# Reading an antibody interface on a site-specific integrase

The target sequence, from a gammaproteobacterial site-specific integrase: MASMFLNFVREFMTTRRYARRTIDTYEHWIRFYILYHGKKHPSQMAEPEVEAFLSYLSNQRNVAVKTQATALNALALFIPAYYSAPVILGNALS

The starting binder, an antibody Fv with heavy and light variable domains: VH: QVQLKQSGPGLVQPGGSLSITCTVSGFLLTESSIHWVRQSPGKGLEWLGVIYINGKSSYNTPFTSRLSINKDNSKSQVFFKMNSLQSNDTAIYYCARETFSDDFTMNYWGQGTLVTVSA VL: DIQMTQSPVILSVSPGERVSFSCRASQSIYDDLHWYQQRTNGSPRLLIKYISTLESGIPSRFSGSGSGTDFTLSINSVESEDIADYYCQQDDSTPYTFGAGTKLELK

Folding the sequences together gives this model.
Amino acid sequence: MASMFLNFVREFMTTRRYARRTIDTYEHWIRFYILYHGKKHPSQMAEPEVEAFLSYLSNQRNVAVKTQATALNALALFIPAYYSAPVILGNALS
Amino acid sequence: QVQLKQSGPGLVQPGGSLSITCTVSGFLLTESSIHWVRQSPGKGLEWLGVIYINGKSSYNTPFTSRLSINKDNSKSQVFFKMNSLQSNDTAIYYCARETFSDDFTMNYWGQGTLVTVSA
Amino acid sequence: DIQMTQSPVILSVSPGERVSFSCRASQSIYDDLHWYQQRTNGSPRLLIKYISTLESGIPSRFSGSGSGTDFTLSINSVESEDIADYYCQQDDSTPYTFGAGTKLELK
């Protein structure tokens, strides 16, 4: 199930002519997010899951704000429930 | 280089408890899940459970009442504990790494821990 | 739970021969099918992930194919170091499950 979603991600970005490096970067963050949540399918995850993951990156991994923004950009592109929600970027990147 | 080293073999009396420590190196528990699988003549390879990056654990249904998996990220250690062992729990127990950068597979395994439950 | 059925139980071959290992899932597991090798006294070793992708360091004589419920591992020219037990495994859903294995031995 997760591999099918990741294949979709790569095909979607390839069709839209994203640079390979950008595709690899986005896939990296999407994979991390999926494994963080125990391989729950992305279609079953929404804003709470994204916020928990971004908080984990900030608190437990101490990643830079720019890196966290890249992770959010990757997730926002492919997490449909997140597209439907009000923008809460500031809270997720704290 | 990636390594998972397990604490040594165990002899357990019926009804007793089993504790195995899996000490990892060459990767971070903050970026990996650790699975536990055992191998016995009766049931072959049997998945027991996993501890995820976020620290939550999931167990195969027959083991939910007597298995706990915990970890200490700073010590690079995962702790496997199972209670109420019986003779059919005699097996080799393995820990195995899954990470997101290696396509979500159990790609590195510990050396195994032989656990014998004496009759 | 998803049952993984491997056949045959034992394969006996001469060096240089081509062999195939069969694995069948009790329901579709999509491409979530992985193959392991286990030598005597060794831990399982990941050979092939997602039906057909060789793990790093695995010789190219190994290949995998199949889809859905029916999967095949092949060795195009068996070498003596390939003597081992071979297992298929699914991670489409928990609990993860393994086949009972196929033993490869030399005649």
């Amino acid at each position: 199930m997760a591999s099918m979603f990741l294949n979709f991600v790569r095909e979607f970005m390839t069709t839209r002519r994203y640079a390979r490096r950008t595709i690899d970067t986005y896939e990296h963050w999407i994979r991390f997010y999926i494994l963080y949540h125990g391989k729950k399918h992305p279609s079953q995850m929404a804003e709470p899951e994204v916020e928990a993951f971004l908080s984990y990156l900030s608190n437990q991994r101490n990643v830079a704000v720019k890196t966290q923004a890249t992770a959010l950009n990757a997730l926002a592109l492919f997490i449909p429930a997140y597209y439907s929600a009000p923008v809460i970027l500031g809270n997720a990147l704290s | 280089q990636v390594q998972l080293k397990q604490s040594g073999p165990g002899l357990v009396q019926p009804g007793g408890s089993l504790s195995i420590t899996c000490t990892v190196s060459g990767f971070l528990l903050t970026e990996s899940s650790i699975h536990w699988v055992r191998q016995s003549p009766g049931k072959g390879l049997e998945w027991l459970g996993v501890i995820y990056i976020n620290g939550k654990s999931s167990y195969n249904t027959p083991f939910t009442s007597r298995l706990s998996i915990n970890k200490d990220n700073s010590k690079s250690q995962v702790f496997f504990k199972m209670n109420s062992l019986q003779s059919n729990d005699t097996a080799i127990y393995y820990c195995a790494r899954e990470t997101f950068s290696d396509d979500f597979t159990m790609n590195y395994w510990g050396q195994g821990t032989l656990v014998t439950v004496s009759a | 739970d998803i049952q993984m059925t491997q056949s045959p139980v034992i394969l006996s071959v001469s060096p240089g021969e081509r062999v195939s290992f069969s694995c069948r899932a009790s329901q579709s597991i999509y491409d979530d099918l992985h193959w392991y090798q286990q030598r005597t006294n060794g831990s399982p070793r990941l050979l092939i992930k997602y039906i057909s992708t060789l793990e790093s360091g695995i010789p190219s004589r190994f290949s995998g194919s199949g889809s859905g419920t029916d999967f095949t591992l092949s060795i195009n020219s068996v070498e003596s170091e390939d003597i081992a037990d071979y297992y298929c495994q699914q991670d489409d859903s928990t609990p993860y499950t393994f086949g009972a294995g196929t033993k490869l031995e030399l005649k």

The site centres on a target helix bearing His28, Arg31, Phe32, Ile34, Leu35 and Tyr36, followed by a loop with Gly38 and Lys39. The antibody's heavy chain covers this stretch and reaches the target's Tyr56 and Arg61, while its light chain meets Lys39 and the N-terminal residues Met1, Ser3 and Met4. Numbering runs sequentially along each chain.

All structures and effects of sequence changes here are computed, not measured. Each candidate is made from the baseline, the best design so far, and compared with it.

## The rim and the central helix

Light-chain Asp92 only grazes target Met1. Will Asp92Asn let the binder engage the target more strongly?

Prediction: No, about as strongly, so the baseline stays. Asn92 grazes Met1 too, and light-chain Tyr50 loses its packing against target Ser3. The charge at this peripheral position seems to matter little.

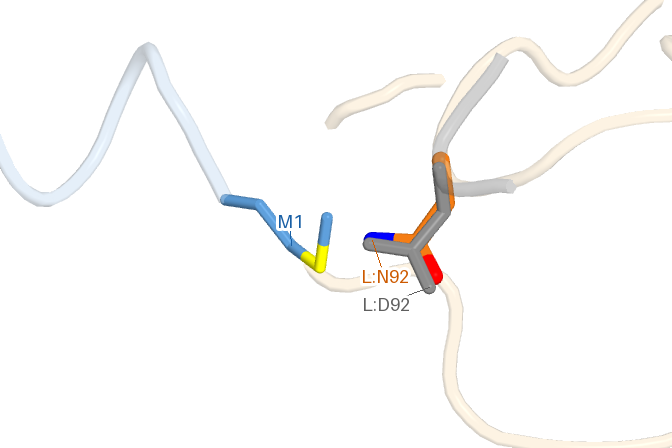
Light-chain Asp92Asn beside target Met1, with the old side chain gray, the new one orange and target residues blue. These views use one predicted model apiece and draw its polar contacts as dashes; some don't hold up in repeat predictions, and the text doesn't count them.

Heavy-chain Thr30 hydrogen-bonds through its backbone to target Tyr56, and heavy-chain Thr99 brushes target Leu35. What's the verdict on Thr30Ser/Thr99Asp?

Prediction: Unfavourable, with weaker binding. Ser30 keeps the backbone bond and adds a hydrogen bond to target Gln60, while Asp99 remains marginal. However, heavy-chain Glu31 loses its packing and salt bridge with target Arg61. That loss may outweigh the new bond, though either change could be responsible.

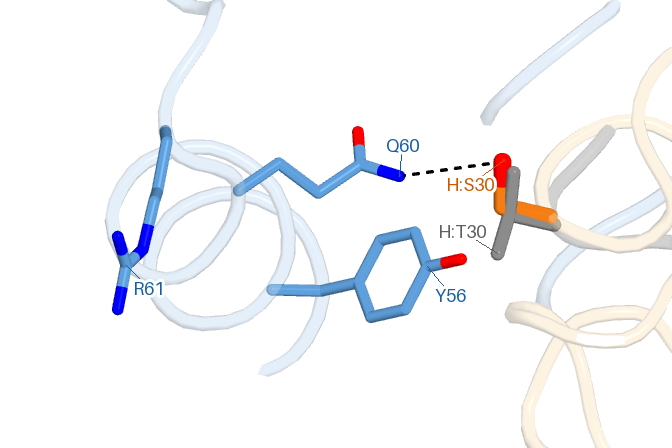
Heavy-chain Thr30Ser with target Tyr56, Gln60 and Arg61.

Heavy-chain Asn54 rests on target Tyr36 and hydrogen-bonds to its backbone. Heavy-chain Phe100 lies against target His28, Arg31, Phe32 and Leu35, with a backbone bond to Arg31. Light-chain Asp31 hydrogen-bonds to target Ser3. Is heavy-chain Asn54Glu/Phe100Tyr with light-chain Asp31Pro an upgrade or a downgrade?

Prediction: A downgrade. Tyr100 preserves the phenylalanine's contacts, but Glu54 only packs on Tyr36, and Pro31 trades the Ser3 bond for contact with target Met4. Light-chain Tyr30 also leaves target Met1. The missing hydrogen bonds are a plausible cause, since neither a charged glutamate nor a proline can donate one as asparagine does, and proline cannot accept one through its side chain.

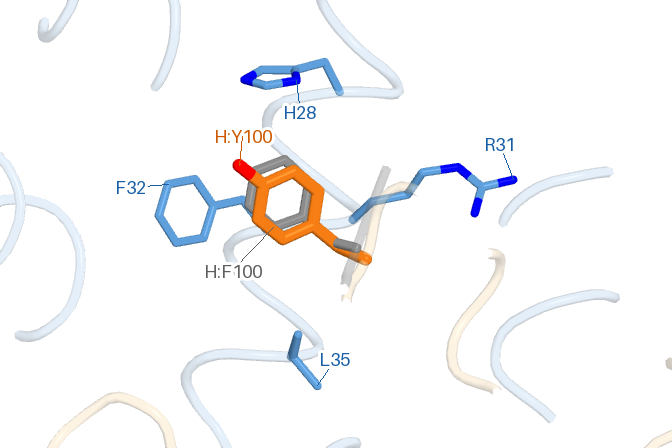
Heavy-chain Phe100Tyr among target His28, Arg31, Phe32 and Leu35.

## Around Arg31 and Lys39

Heavy-chain Asp103 forms a salt bridge with target Arg31, and light-chain Tyr96 hydrogen-bonds to target Lys39. Would heavy-chain Asp103Phe with light-chain Tyr96Phe likely compromise the binder's hold?

Prediction: Yes, severely. No reliable pose emerges, so new contacts cannot be read. Both changes remove oxygen atoms that face a positive target side chain, which may explain the drop.

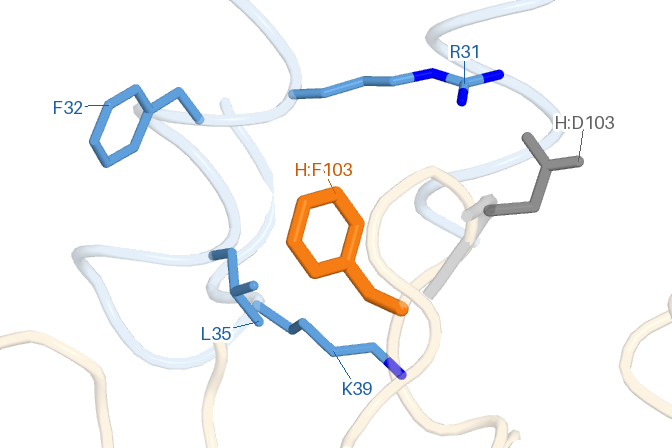
Heavy-chain Asp103Phe, laid onto the baseline's pose, near target Arg31, Phe32, Leu35 and Lys39.

Like heavy-chain Asp103 at target Arg31, light-chain Asp91 makes a salt bridge, in its case with target Lys39. Is heavy-chain Asp103Pro with light-chain Asp91Glu an improvement or a regression?

Prediction: A large regression, with the binder's placement uncertain. Proline removes a charge and constrains the loop's backbone, while glutamate keeps its charge but carries it farther out. Either could upset the fit.

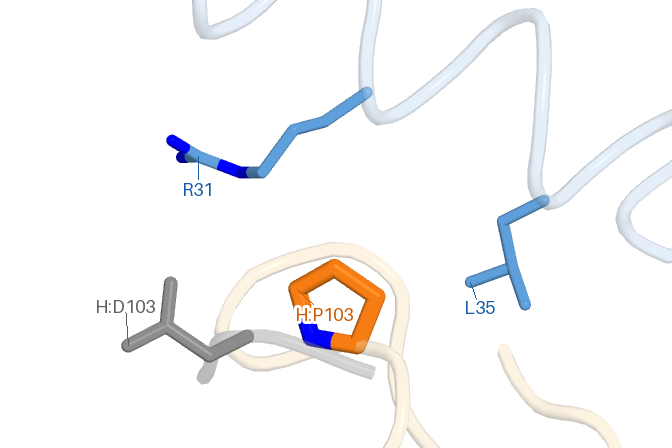
Heavy-chain Asp103Pro near target Arg31 and Leu35.

Heavy-chain Ser33 just reaches target Leu35, heavy-chain Phe100 sits on the central helix, and light-chain Tyr30 packs against target Met1 and Met4. Verdict on heavy-chain Ser33Leu/Phe100Trp with light-chain Tyr30Gly?

Prediction: Detrimental. Leu33 now packs on Leu35 and Trp100 retains the old contacts, but Gly30 has no lasting contact with the target. Heavy-chain Asn54 also loses its bond to the target's Tyr36 backbone. Stripping a ring from the N-terminal patch may cost more than the added bulk returns.

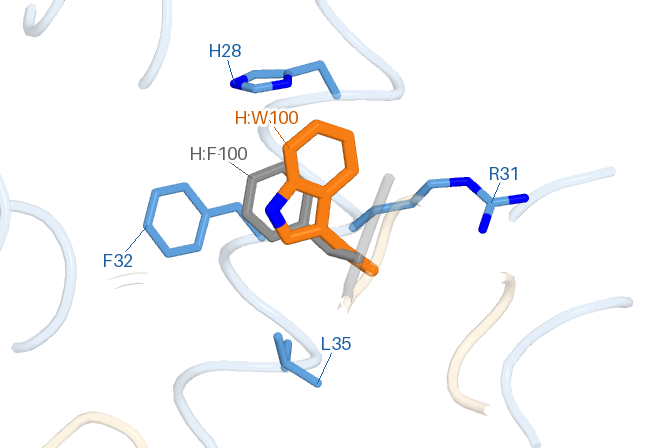
Heavy-chain Phe100Trp with target His28, Arg31, Phe32 and Leu35.

The ring of heavy-chain Phe100 spans target His28, Arg31, Phe32 and Leu35. Will Phe100Ser alone let the binder engage the target more strongly?

Prediction: No, far less strongly, and without a dependable pose. This single change isolates the position. A small polar serine presumably leaves bare a surface that phenylalanine, tyrosine and tryptophan can all cover.

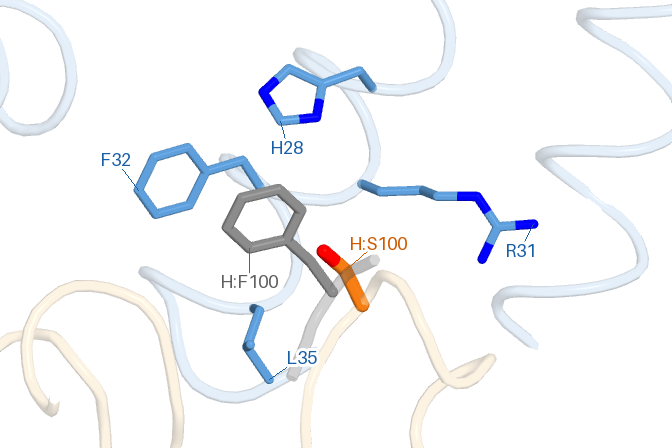
Heavy-chain Phe100Ser facing target His28, Arg31, Phe32 and Leu35.

In the heavy chain, Ser33 skims target Leu35, Asn54 bonds to the target's Tyr36 backbone, and Glu98 packs on Leu35 while pairing with target Lys39. What's the verdict on Ser33Gly/Asn54Pro/Glu98Met?

Prediction: Very unfavourable, with much weaker binding and no trustworthy pose. Methionine cannot make the salt bridge, proline lacks the side-chain amide, and glycine may loosen its loop. Their contributions cannot be separated.

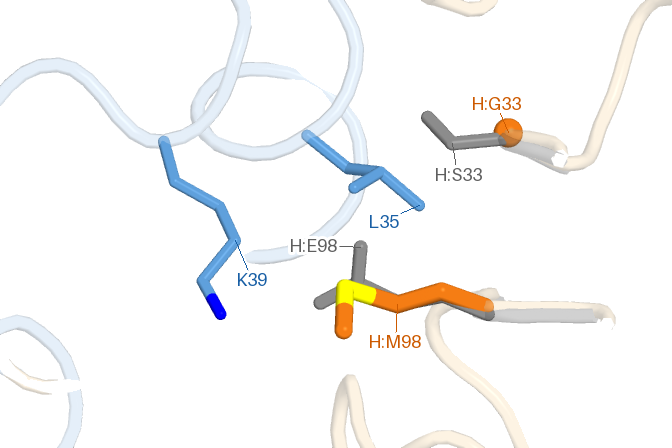
Heavy-chain Glu98Met and Ser33Gly, laid onto the baseline's pose, by target Leu35 and Lys39.

Heavy-chain Thr99 has only a glancing contact with target Leu35, whereas light-chain Tyr96 offers its hydroxyl to target Lys39. Is heavy-chain Thr99Ala with light-chain Tyr96Trp an upgrade or a downgrade?

Prediction: A steep downgrade, and the complex is not confidently modelled. Tryptophan is bulkier and lacks the hydroxyl that accepts lysine's hydrogen bond, though losing the threonine could matter too.

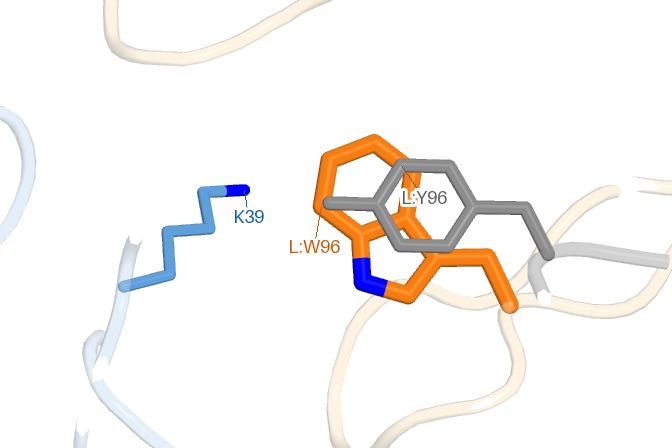
Light-chain Tyr96Trp next to target Lys39.

Consider again heavy-chain Ser33, at the edge of target Leu35, and light-chain Tyr96, bonded to target Lys39. Would heavy-chain Ser33His with light-chain Tyr96His likely compromise the hold?

Prediction: Yes, badly, leaving no convincing pose. His33 may crowd its surroundings, and His96 may fall short of the lysine. Every replacement of Tyr96 has accompanied a large drop, which suggests that it matters, although it is never changed alone.

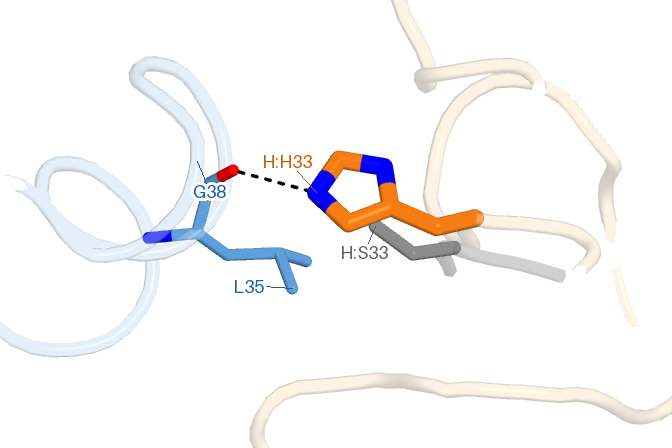
Heavy-chain Ser33His near target Leu35 and Gly38.

## From Leu35 to Arg61

Heavy-chain Ser33 makes little contact with its target neighbour, Leu35. Is Ser33Ala an improvement or a regression over the baseline?

Prediction: An improvement, and this candidate becomes the baseline. Ala33 itself still hardly meets Leu35, but heavy-chain Tyr52 gains packing on target Leu35 and Lys39, while light-chain Tyr30 loses target Met1. Removing a hydroxyl beside a hydrophobic surface, without adding bulk, may let the neighbouring ring settle closer.

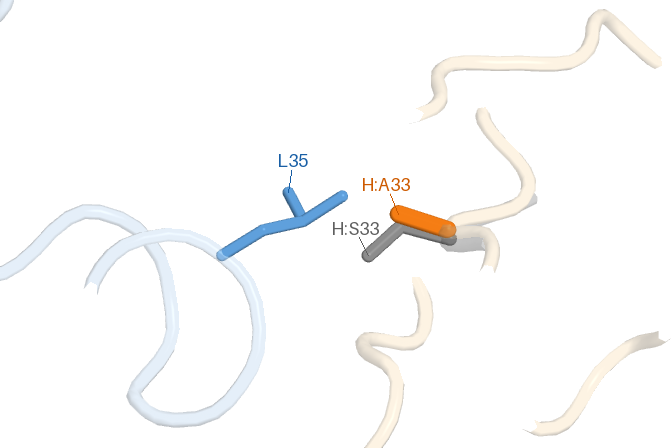
Heavy-chain Ser33Ala beside target Leu35.

Heavy-chain Thr99, between Glu98 and Phe100, also lies at the fringe of target Leu35. Verdict on Thr99Trp?

Prediction: Strongly detrimental. Trp99 gains no real contact, and heavy-chain Tyr52 loses its packing on target Lys39. Those differences hardly explain so large a drop. Since candidates with aspartate or alanine here also fare worse, threonine may help shape the loop.

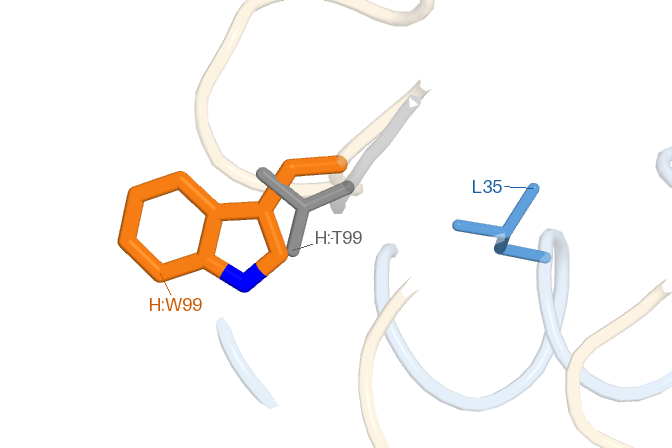
Heavy-chain Thr99Trp near target Leu35.

Heavy-chain Tyr52 now covers target Leu35, Gly38 and Lys39, and heavy-chain Ile53 nestles against target Phe32, Leu35, Tyr36 and Tyr56. Will Tyr52Trp/Ile53Leu let the binder engage the target more strongly?

Prediction: Yes, more strongly, and both changes enter the baseline. Trp52 meets the same residues, while Leu53 keeps all but Tyr56. At target Arg31, a backbone bond from heavy-chain Ser101 appears and the salt bridge from heavy-chain Asp103 disappears, so that bridge seems dispensable here. The broader ring may cover the end of the helix better, but it is not tested alone.

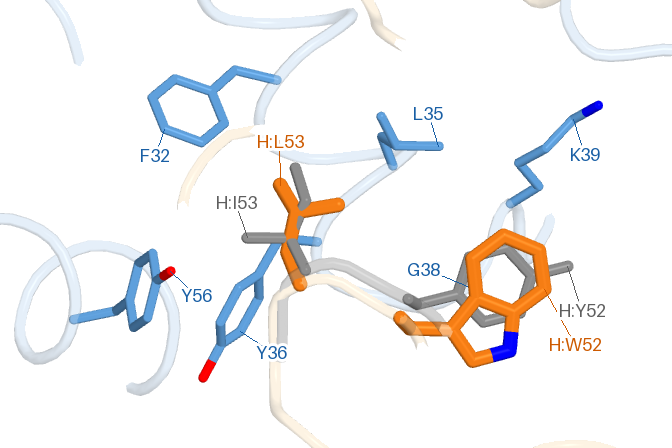
Heavy-chain Ile53Leu and Tyr52Trp with target Phe32, Leu35, Tyr36, Gly38, Lys39 and Tyr56.

In the heavy chain, Asn54 holds target Tyr36, Phe100 covers target His28, Arg31, Phe32 and Leu35, and Phe104 touches target Ala2, Arg31, Ile34, Leu35 and Lys39. What's the verdict on Asn54His/Phe100Trp/Phe104Leu?

Prediction: Unfavourable, with weaker binding. His54 keeps both the packing and the hydrogen bond, but Trp100 loses Leu35 and Leu104 loses Ala2. The backbone bond to Arg31 passes from heavy-chain Ser101 to Asp102. Thinner hydrophobic packing is a likely cause. Tryptophan reached Leu35 in an earlier candidate, so its fit seems to depend on its neighbours.

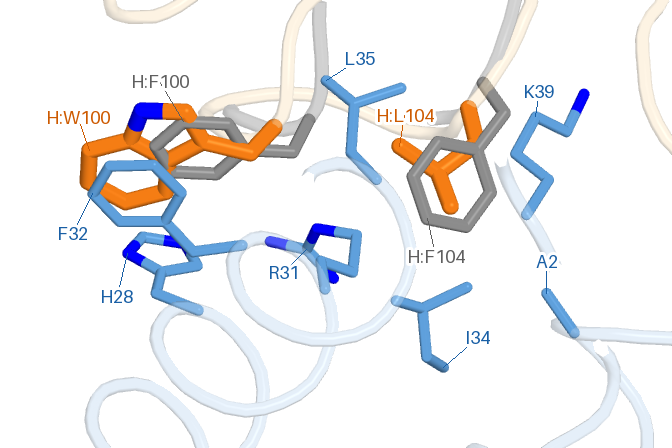
Heavy-chain Phe104Leu and Phe100Trp with target Ala2, His28, Arg31, Phe32, Ile34, Leu35 and Lys39.

Heavy-chain Thr30 still has its backbone bond to target Tyr56. In this baseline, heavy-chain Glu31 merely brushes target Phe32 and Leu35, and heavy-chain Leu53 packs on target Phe32, Leu35 and Tyr36. Is Thr30Glu/Glu31Asp/Leu53Ile an upgrade or a downgrade?

Prediction: An upgrade, and it becomes the baseline. Glu30 gives up Tyr56 for target Arg61, making a salt bridge, a backbone hydrogen bond and packing contact, and Asp31 bridges to the same arginine. The restored Ile53 regains Tyr56, and heavy-chain Ala33 now packs on Leu35, while heavy-chain Ser101 has no bond to target Arg31. Paired acids around the arginine plausibly help, though the isoleucine may share the credit.

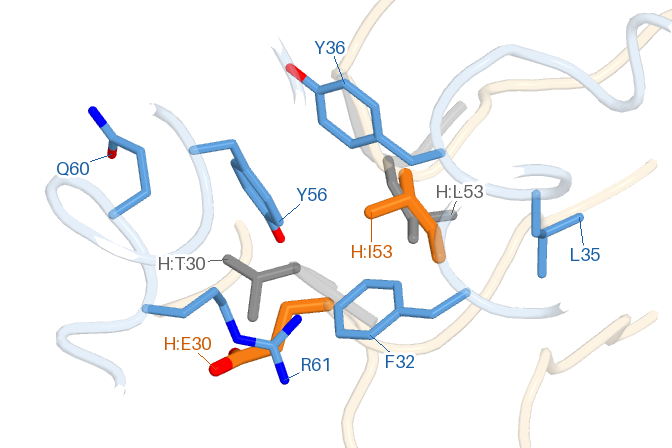
Heavy-chain Leu53Ile and Thr30Glu with target Phe32, Leu35, Tyr36, Tyr56, Gln60 and Arg61.

## What the target wants

The best design carries heavy-chain Thr30Glu/Glu31Asp/Ser33Ala/Tyr52Trp and the original light chain. It is predicted to bind far better than the start, with a confidently modelled interface.

Its sequence: VH: QVQLKQSGPGLVQPGGSLSITCTVSGFLLEDSAIHWVRQSPGKGLEWLGVIWINGKSSYNTPFTSRLSINKDNSKSQVFFKMNSLQSNDTAIYYCARETFSDDFTMNYWGQGTLVTVSA VL: DIQMTQSPVILSVSPGERVSFSCRASQSIYDDLHWYQQRTNGSPRLLIKYISTLESGIPSRFSGSGSGTDFTLSINSVESEDIADYYCQQDDSTPYTFGAGTKLELK

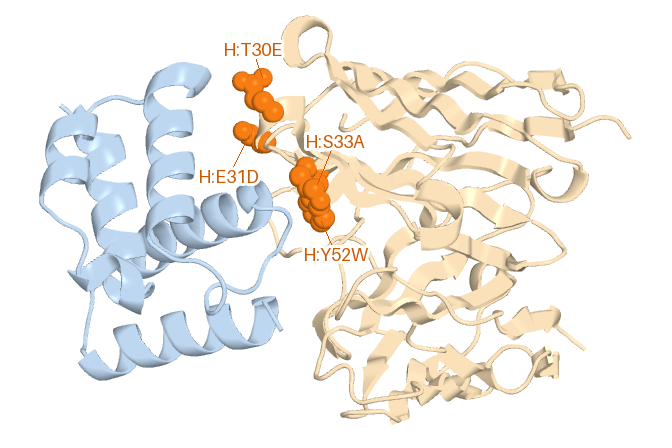
The whole final complex, with the target pale blue, the binder pale orange and side chains that differ from the start as orange spheres.

The predictions favor hydrophobic cover around target Leu35, supplied by heavy-chain Trp52, Ile53, Phe100 and Phe104, with a small, nonpolar Ala33 beside them. They also favor polar partners for the target's positive charges: heavy-chain Glu30 and Asp31 for Arg61, and heavy-chain Glu98 with light-chain Asp91 and Tyr96 for Lys39. At the edges, the favored design keeps heavy-chain Asn54 bonded to the target's Tyr36 backbone, while light-chain Tyr30 packs on the target's N-terminus and light-chain Asp31 and Asp32 hydrogen-bond to it.

The clearest things to avoid are a small polar residue at heavy-chain 100 and a bulky ring at heavy-chain 99, each tested alone. Combined changes also argue, less directly, against disturbing the partners of Lys39, enlarging heavy-chain 33 or putting proline into the contact loops.